# Reading an antibody interface with an AraC/XylS-type domain

The target is an HTH araC/xylS-type domain-containing protein from Aeromicrobium: MTWIGMHLSDPDLSPPAVAAATGLSLRYLHRLFAETGVTVAGYIRSERLRHIKRDLENPHLRHRTIAAIGAQWGIPDPAHLSRLFRSAFGLSPRDVRHLA

The starting antibody Fv has a heavy chain (HC) and a light chain (LC), each numbered sequentially: VH: EVQLQESGPSLVKPSQTLSLTCSVTGDSITSDYWSWIRKFPGNKLEYMGYIDDDGDTYYHPSLKSRISITRDTSKNQYYLQLNSVTTEDTATYYCARIYQEYWGQGTSVTVSS VL: DIVLTQSPATLSVTPGDSVSLSCRASQSVENFLHWYQQKSHESPRLLIKYVSRLESGIPSRFSGSGSGTDFTLSINSVETEDFGMYFCQQFDENPITFGGGTKLEIK

Structure prediction before any mutation:
Amino acid sequence: MTWIGMHLSDPDLSPPAVAAATGLSLRYLHRLFAETGVTVAGYIRSERLRHIKRDLENPHLRHRTIAAIGAQWGIPDPAHLSRLFRSAFGLSPRDVRHLA
Amino acid sequence: EVQLQESGPSLVKPSQTLSLTCSVTGDSITSDYWSWIRKFPGNKLEYMGYIDDDGDTYYHPSLKSRISITRDTSKNQYYLQLNSVTTEDTATYYCARIYQEYWGQGTSVTVSS
Amino acid sequence: DIVLTQSPATLSVTPGDSVSLSCRASQSVENFLHWYQQKSHESPRLLIKYVSRLESGIPSRFSGSGSGTDFTLSINSVETEDFGMYFCQQFDENPITFGGGTKLEIK
């Protein structure tokens, strides 16, 4: 969990990359996460979105582009980010920033 | 493969409105961000603004009072309007999916009496 | 606005030379910087994303480095098709801005 949090900015972060970096088999890694009720990929996505949302709500970052905020947390494509935000929060990144 | 093509007049008189069209093929304009960029004589590039996947816009602050970017999703086109042009608006105008690598070929616009 | 200063303004080289083009930002843009090439009568072409990520289809003789305020585009063994304009672009903060460009020309 902590290793994933430290590497969220890497757009190539994936379940195989986590397994390779931690010395775990991919099968064992999936089993550990199954015990928590989430997939590895799902955990990565939810953590990225949580950090992006916090940055979008931060008034000190209001001048940063949505693309830069997304890229900082491993989601560099703003249209993809918009779709993920709507799925997760019911709002676009722009709407989240506007309401904050 | 995504392709963008600019169209519109090559000559506009001062104080008139410059209107350009970008036609997009190979992707839906509702699936990405779409921008207008211009290149002045002397090779200076200026990012003018974009329209996002929801149809909301961002404009460069120096242009905000004169610029409008709109779209027609049924035609898969988006548009630039620049009001009250002067000779300083003479440039080559590009449409681009700026966060990807796709650019139109550019259209040269001269503002002259 | 974040100003990107590119140097030199013009660089005259012979094919086979290796070159470095500089882009300096007026404040940190972290790694939110791209490089574009524009040949005569063509549209800009994305070369490098995020300082150092080579775009698909771009020859490996191109590379990028730097962070924060100082960035470099390097071309190892310039080829005749490499002559043209090179621009850096930051997208860390609005408004998105470009550098003034470096012209790479045949000596």

Every structure and outcome here is computed, and none comes from a binding experiment.

## Round 1

What happens when the starting design, our first reference, receives LC F32R and LC F91G?

Result: Predicted binding is reduced. In the reference, LC Phe32 in CDR-L1 rests against the target's helical Ala68, Ala71 and Gln72. LC Phe91 in CDR-L3 covers Ala67 and Ala68, and its backbone hydrogen-bonds to Thr65. Neither a charged arginine nor a glycine is likely to match a ring on this surface, but the variant cannot be placed reliably, and the two effects cannot be separated.

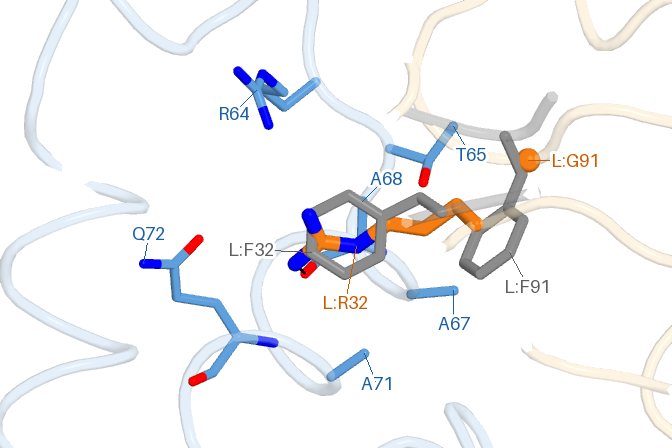
LC F32R and F91G near target Thr65, Ala67, Ala68, Ala71 and Gln72, with old side chains gray, new ones orange and target residues blue. Here and below, any dashes link polar atoms that lie close in one sampled model; the text goes by what most predictions agree on, which may be fewer bonds.

## Round 2

How does LC F91L fare alone?

Result: Predicted affinity decreases sharply, and no dependable binding geometry emerges. Leucine is still hydrophobic and has the same backbone groups, so the likely loss is the broad, flat ring over target Ala67 and Ala68.

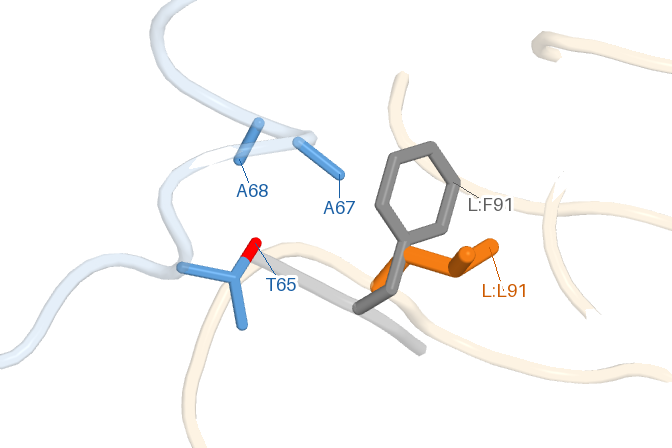
LC F91L beside target Thr65, Ala67 and Ala68.

## Round 3

What does HC D54G do in CDR-H2?

Result: Predicted binding is essentially unchanged. HC Asp54 forms a salt bridge with target Arg86, which glycine only grazes. That bridge appears dispensable here, and the reference stays.

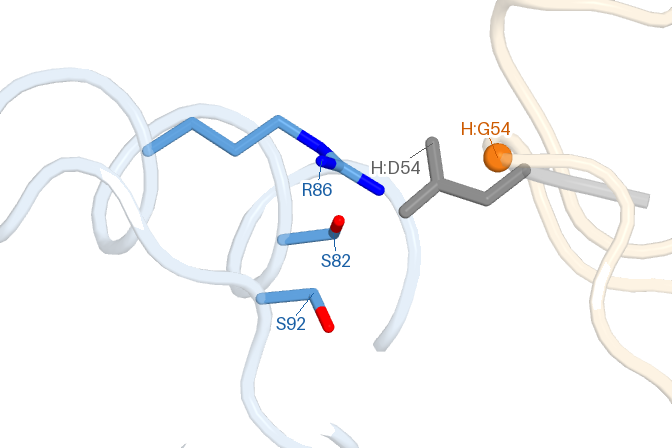
HC D54G with target Ser82, Arg86 and Ser92.

## Round 4

What follows from HC Y33G in CDR-H1?

Result: The variant is a much poorer predicted binder. HC Tyr33 lies against target Pro78, and aromatic rings pair well with proline's ring. Glycine removes that surface, which probably explains why the modelled complex becomes uncertain.

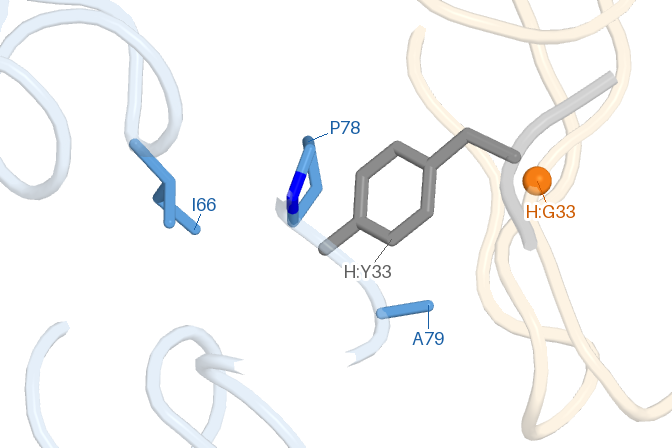
HC Y33G with target Ile66, Pro78 and Ala79.

## Round 5

How do HC Y33V and LC N94T perform together?

Result: Predicted binding is greatly reduced, with no trustworthy pose. Valine offers target Pro78 much less surface than tyrosine does. LC Asn94 in CDR-L3 makes a main-chain hydrogen bond with target His63, which threonine could in principle keep. Round 4 makes the missing ring a suspect, but the threonine may contribute too.

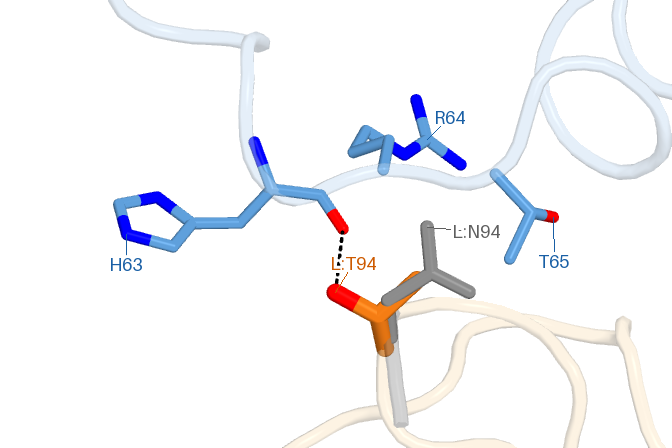
LC N94T beside target His63, Arg64 and Thr65.

## Round 6

What is the effect of LC F32D?

Result: This design is predicted to bind far more weakly, and its placement is unresolved. Aspartate is short and costly to strip of water, so it probably makes a poor cover for target Ala68, Ala71 and Gln72, where the phenyl ring sits.

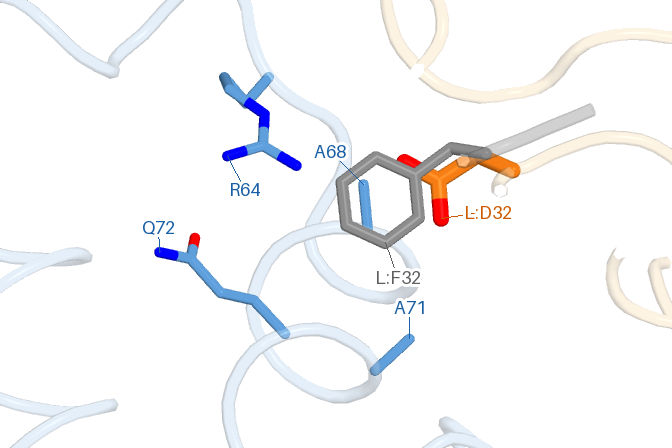
LC F32D with target Arg64, Ala68, Ala71 and Gln72.

## Round 7

What happens with HC D56G in CDR-H2?

Result: Predicted affinity increases. HC Asp56 lies against target Arg94 and forms a salt bridge with it, but is also near the negative Asp95. Glycine hardly reaches Arg94, and HC Asp52 takes up the bridge. Thinning this acidic cluster may allow a better pairing, although HC Asp54 now approaches Asp95. This variant becomes the reference.

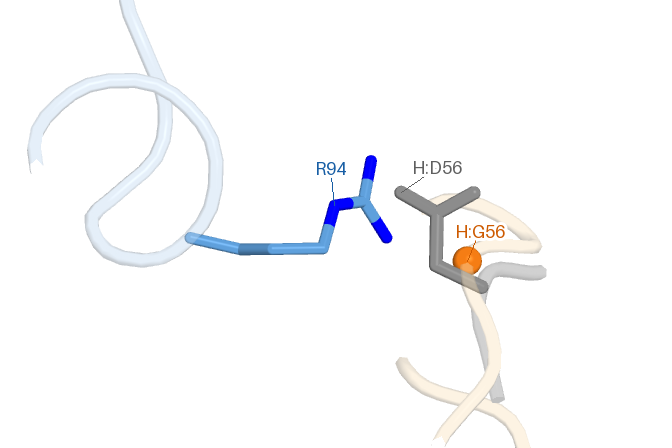
HC D56G beside target Arg94.

## Round 8

How does the charge reversal LC E30K in CDR-L1 play out?

Result: Predicted binding is improved, and the mutation is carried forward. LC Glu30 makes only glancing contact with target Arg64, while lysine puts a positive charge near that arginine. This would normally be unfavorable, so the contacts do not explain the gain.

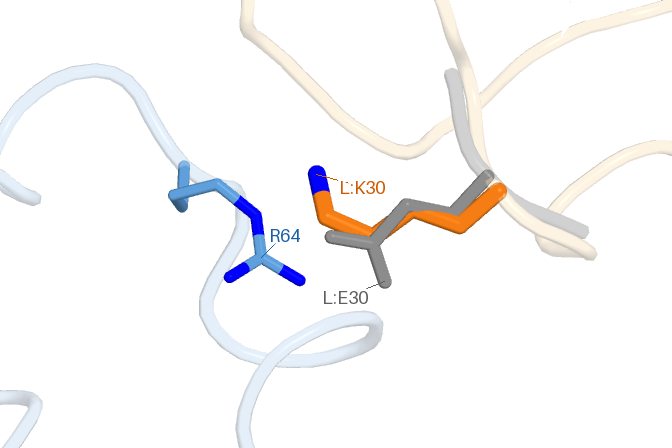
LC E30K beside target Arg64.

## Round 9

What comes of combining HC D53S and HC G56Y?

Result: The pair gives a poorer predicted binder. In the reference, HC Asp53 hydrogen-bonds to target Ser82 and pairs with Arg86, whereas serine only brushes Ala79 and Ser82. HC Tyr56 settles against Arg94, but HC Asp52 and Asp54 lose their salt bridges to it. These losses plausibly outweigh the new packing and the easing of repulsion between HC Asp54 and target Asp95, though neither mutation can be singled out.

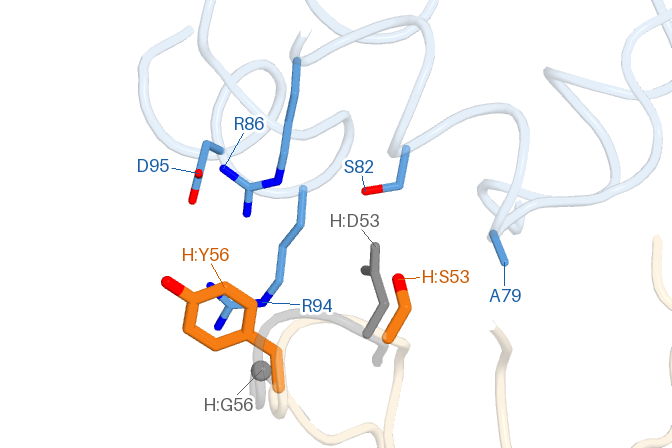
HC D53S and G56Y with target Ala79, Ser82, Arg86, Arg94 and Asp95.

## Round 10

What do HC D32A in CDR-H1 and HC Y99S in CDR-H3 do together?

Result: The variant is predicted to bind more tightly. HC Asp32 sits near the like charge of target Asp77, and alanine removes that charge while just skimming Ala79. HC Tyr99 contacts Ala67 and Pro78, whereas serine fits against Asp77. HC Tyr33 also gains a hydrogen bond to Ser82. Less repulsion and a closer fit are both plausible, and either mutation could be responsible. Both join the reference.

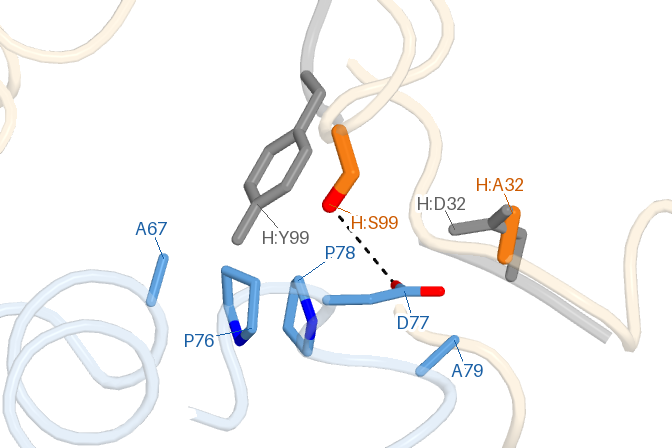
HC Y99S and D32A with target Ala67, Pro76, Asp77, Pro78 and Ala79.

## Round 11

How does the design respond to LC F32K and LC E93D?

Result: Predicted affinity decreases steeply, and the model finds no convincing arrangement. Lysine replaces the ring over target Ala68, Ala71 and Gln72, while aspartate shortens the CDR-L3 side chain that leans on His63. The outcome fits rounds 1 and 6, which also put a charge at LC 32, but E93D's share is unknown.

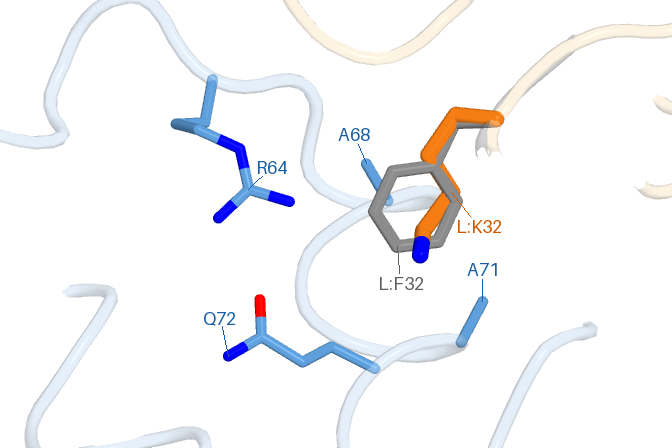
LC F32K, laid onto the earlier design's pose, with target Arg64, Ala68, Ala71 and Gln72.

## Round 12

What does HC S99L bring?

Result: Predicted binding stays about level. Leucine gives up serine's contact with target Asp77 and only grazes Ala67, and HC Tyr33 loses its hydrogen bond to Ser82. Neither lost contact seems essential. The reference keeps serine.

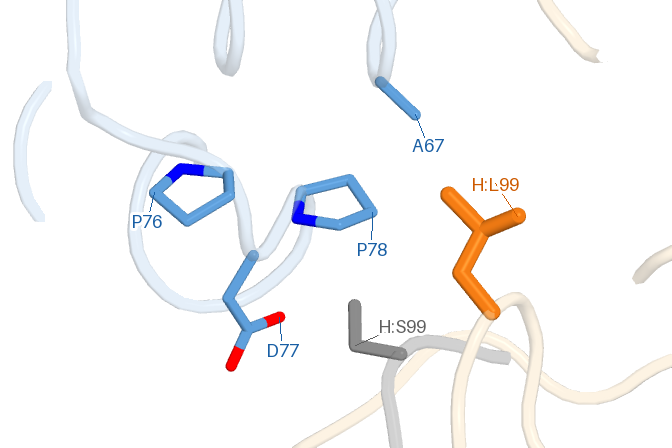
HC S99L with target Ala67, Pro76, Asp77 and Pro78.

## Round 13

What is the outcome of HC Y33E with HC D53E?

Result: This is a far poorer predicted binder. HC Tyr33 covers target Pro78 and Ala79 and bonds to Ser82, but glutamate scarcely meets Pro78. HC Glu53 keeps the Arg86 salt bridge yet loses aspartate's contacts with Ala79 and Ser82. The backbone hydrogen bond from HC Ser31 to Arg83 also disappears, while LC Tyr50 gains contact with Pro76. Losing the ring probably matters, as in round 4, though both mutations may contribute.

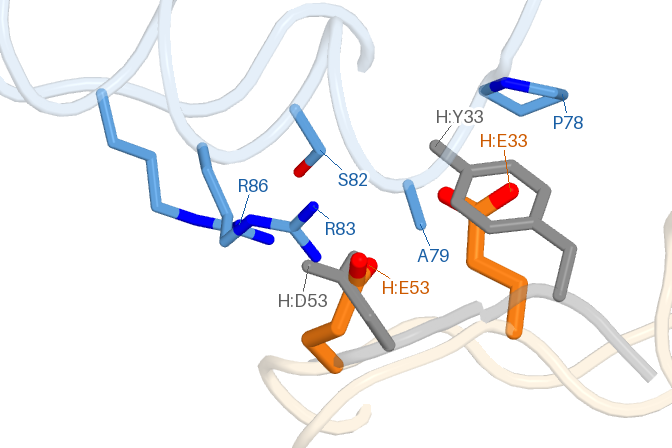
HC D53E and Y33E with target Pro78, Ala79, Ser82, Arg83 and Arg86.

## Round 14

How does HC D53N compare with the reference?

Result: Predicted affinity is about the same. Asparagine has nearly aspartate's shape and retains the contacts with target Ala79 and Ser82, but loses the Arg86 salt bridge. HC Asp54 gains a hydrogen bond to Ser82 as HC Tyr33 loses one. Shape and hydrogen bonding may therefore count for more than charge at HC 53. The mutation is not kept.

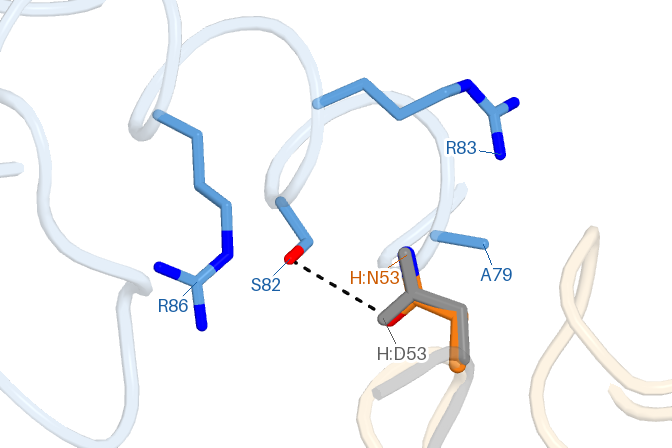
HC D53N with target Ala79, Ser82, Arg83 and Arg86.

## Round 15

What happens when HC Y33F accompanies HC S99T?

Result: Predicted binding is effectively unchanged. Phenylalanine still covers target Pro78 and Ala79, without the hydrogen bond to Ser82. Threonine loses serine's contact with Asp77 and finds no lasting partner. Keeping the ring appears to be enough, and the reference stands.

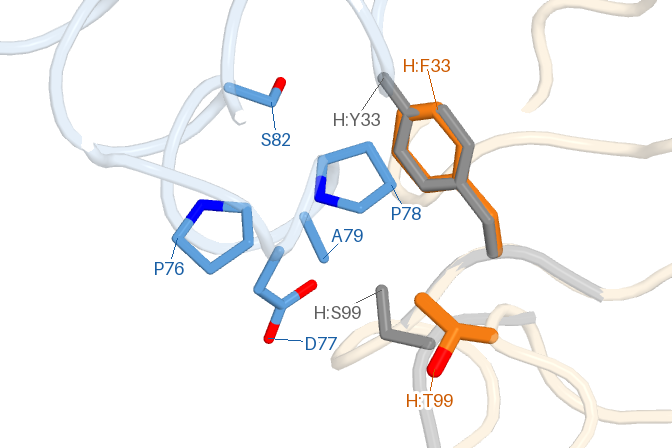
HC Y33F and S99T with target Pro76, Asp77, Pro78, Ala79 and Ser82.

## Round 16

How do HC Y33A and HC D53G fare as a pair?

Result: The design is predicted to bind much more weakly and has no well-defined pose. The mutations remove the ring on target Pro78 and Ala79 along with the aspartate reaching Ser82 and Arg86. Stripping both side chains probably leaves this helix with little support, but their separate costs are unknown.

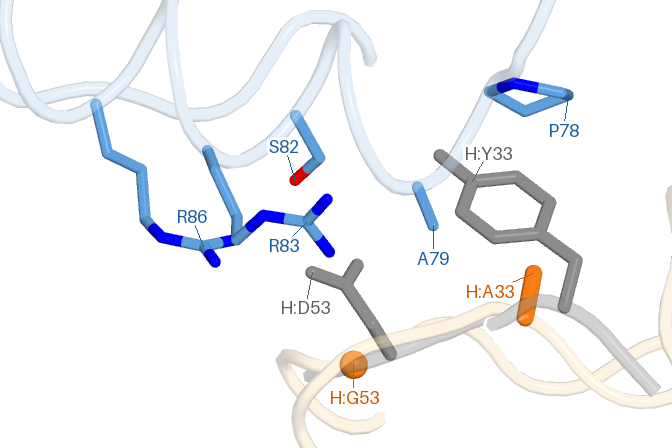
HC Y33A and D53G with target Pro78, Ala79, Ser82, Arg83 and Arg86.

## Round 17

What does HC Y33F do by itself?

Result: Predicted binding is again about unchanged, so the reference keeps tyrosine. Packing on target Pro78 and Ala79 survives, while the Ser82 hydrogen bond goes. With only the hydroxyl removed, this is the clearest sign that the ring is what counts.

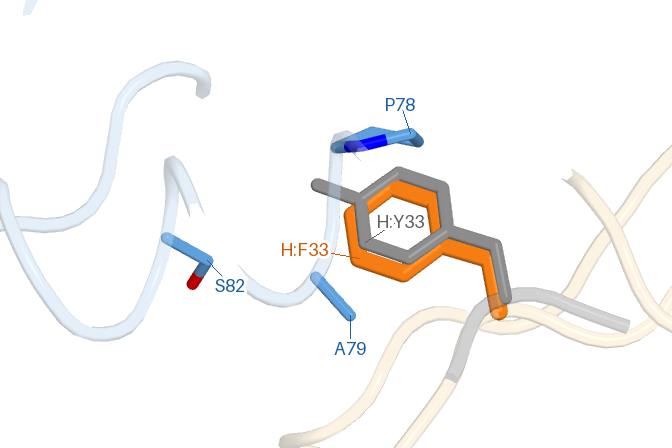
HC Y33F with target Pro78, Ala79 and Ser82.

## The final design and what the target wants

The best design is the reference from round 10, carrying HC D32A, D56G and Y99S with LC E30K. It is a far better predicted binder than the start, although confidence in its modelled interface is moderate.

Its sequence is: VH: EVQLQESGPSLVKPSQTLSLTCSVTGDSITSAYWSWIRKFPGNKLEYMGYIDDDGGTYYHPSLKSRISITRDTSKNQYYLQLNSVTTEDTATYYCARISQEYWGQGTSVTVSS VL: DIVLTQSPATLSVTPGDSVSLSCRASQSVKNFLHWYQQKSHESPRLLIKYVSRLESGIPSRFSGSGSGTDFTLSINSVETEDFGMYFCQQFDENPITFGGGTKLEIK

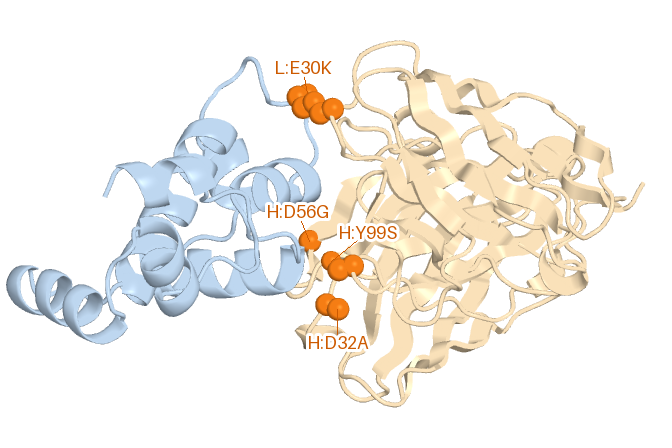
The whole final complex, with the target pale blue, the binder pale orange and side chains that differ from the start as orange spheres.

Above all, the predictions favor three aromatic rings on the target's helices. LC Phe32 and Phe91 cover the patch formed by Ala67, Ala68, Ala71 and Gln72, while tyrosine or phenylalanine at HC 33 covers Pro78 and Ala79. Every variant lacking one of these rings is a poorer predicted binder.

Around them, LC Phe91, Asp92 and Asn94 hydrogen-bond through their backbones to the target loop from His63 to Thr65, and LC Asp92 pairs with Arg64. The importance of these bonds is not tested separately. At HC 53, aspartate or asparagine suits target Ala79 and Ser82.

Charge appears to need placement more than quantity. The predictions favor glycine at HC 56, with HC Asp52 meeting target Arg94, and tolerate losing either single bridge to Arg86. They also favor lysine at LC 30, for unclear reasons, and alanine at HC 32 together with serine at HC 99, where leucine does about as well.

The predictions argue most strongly against small or charged residues in place of the three rings, and against even leucine at LC 91. More tentatively, they suggest avoiding extra acidic side chains near target Asp77 and Asp95.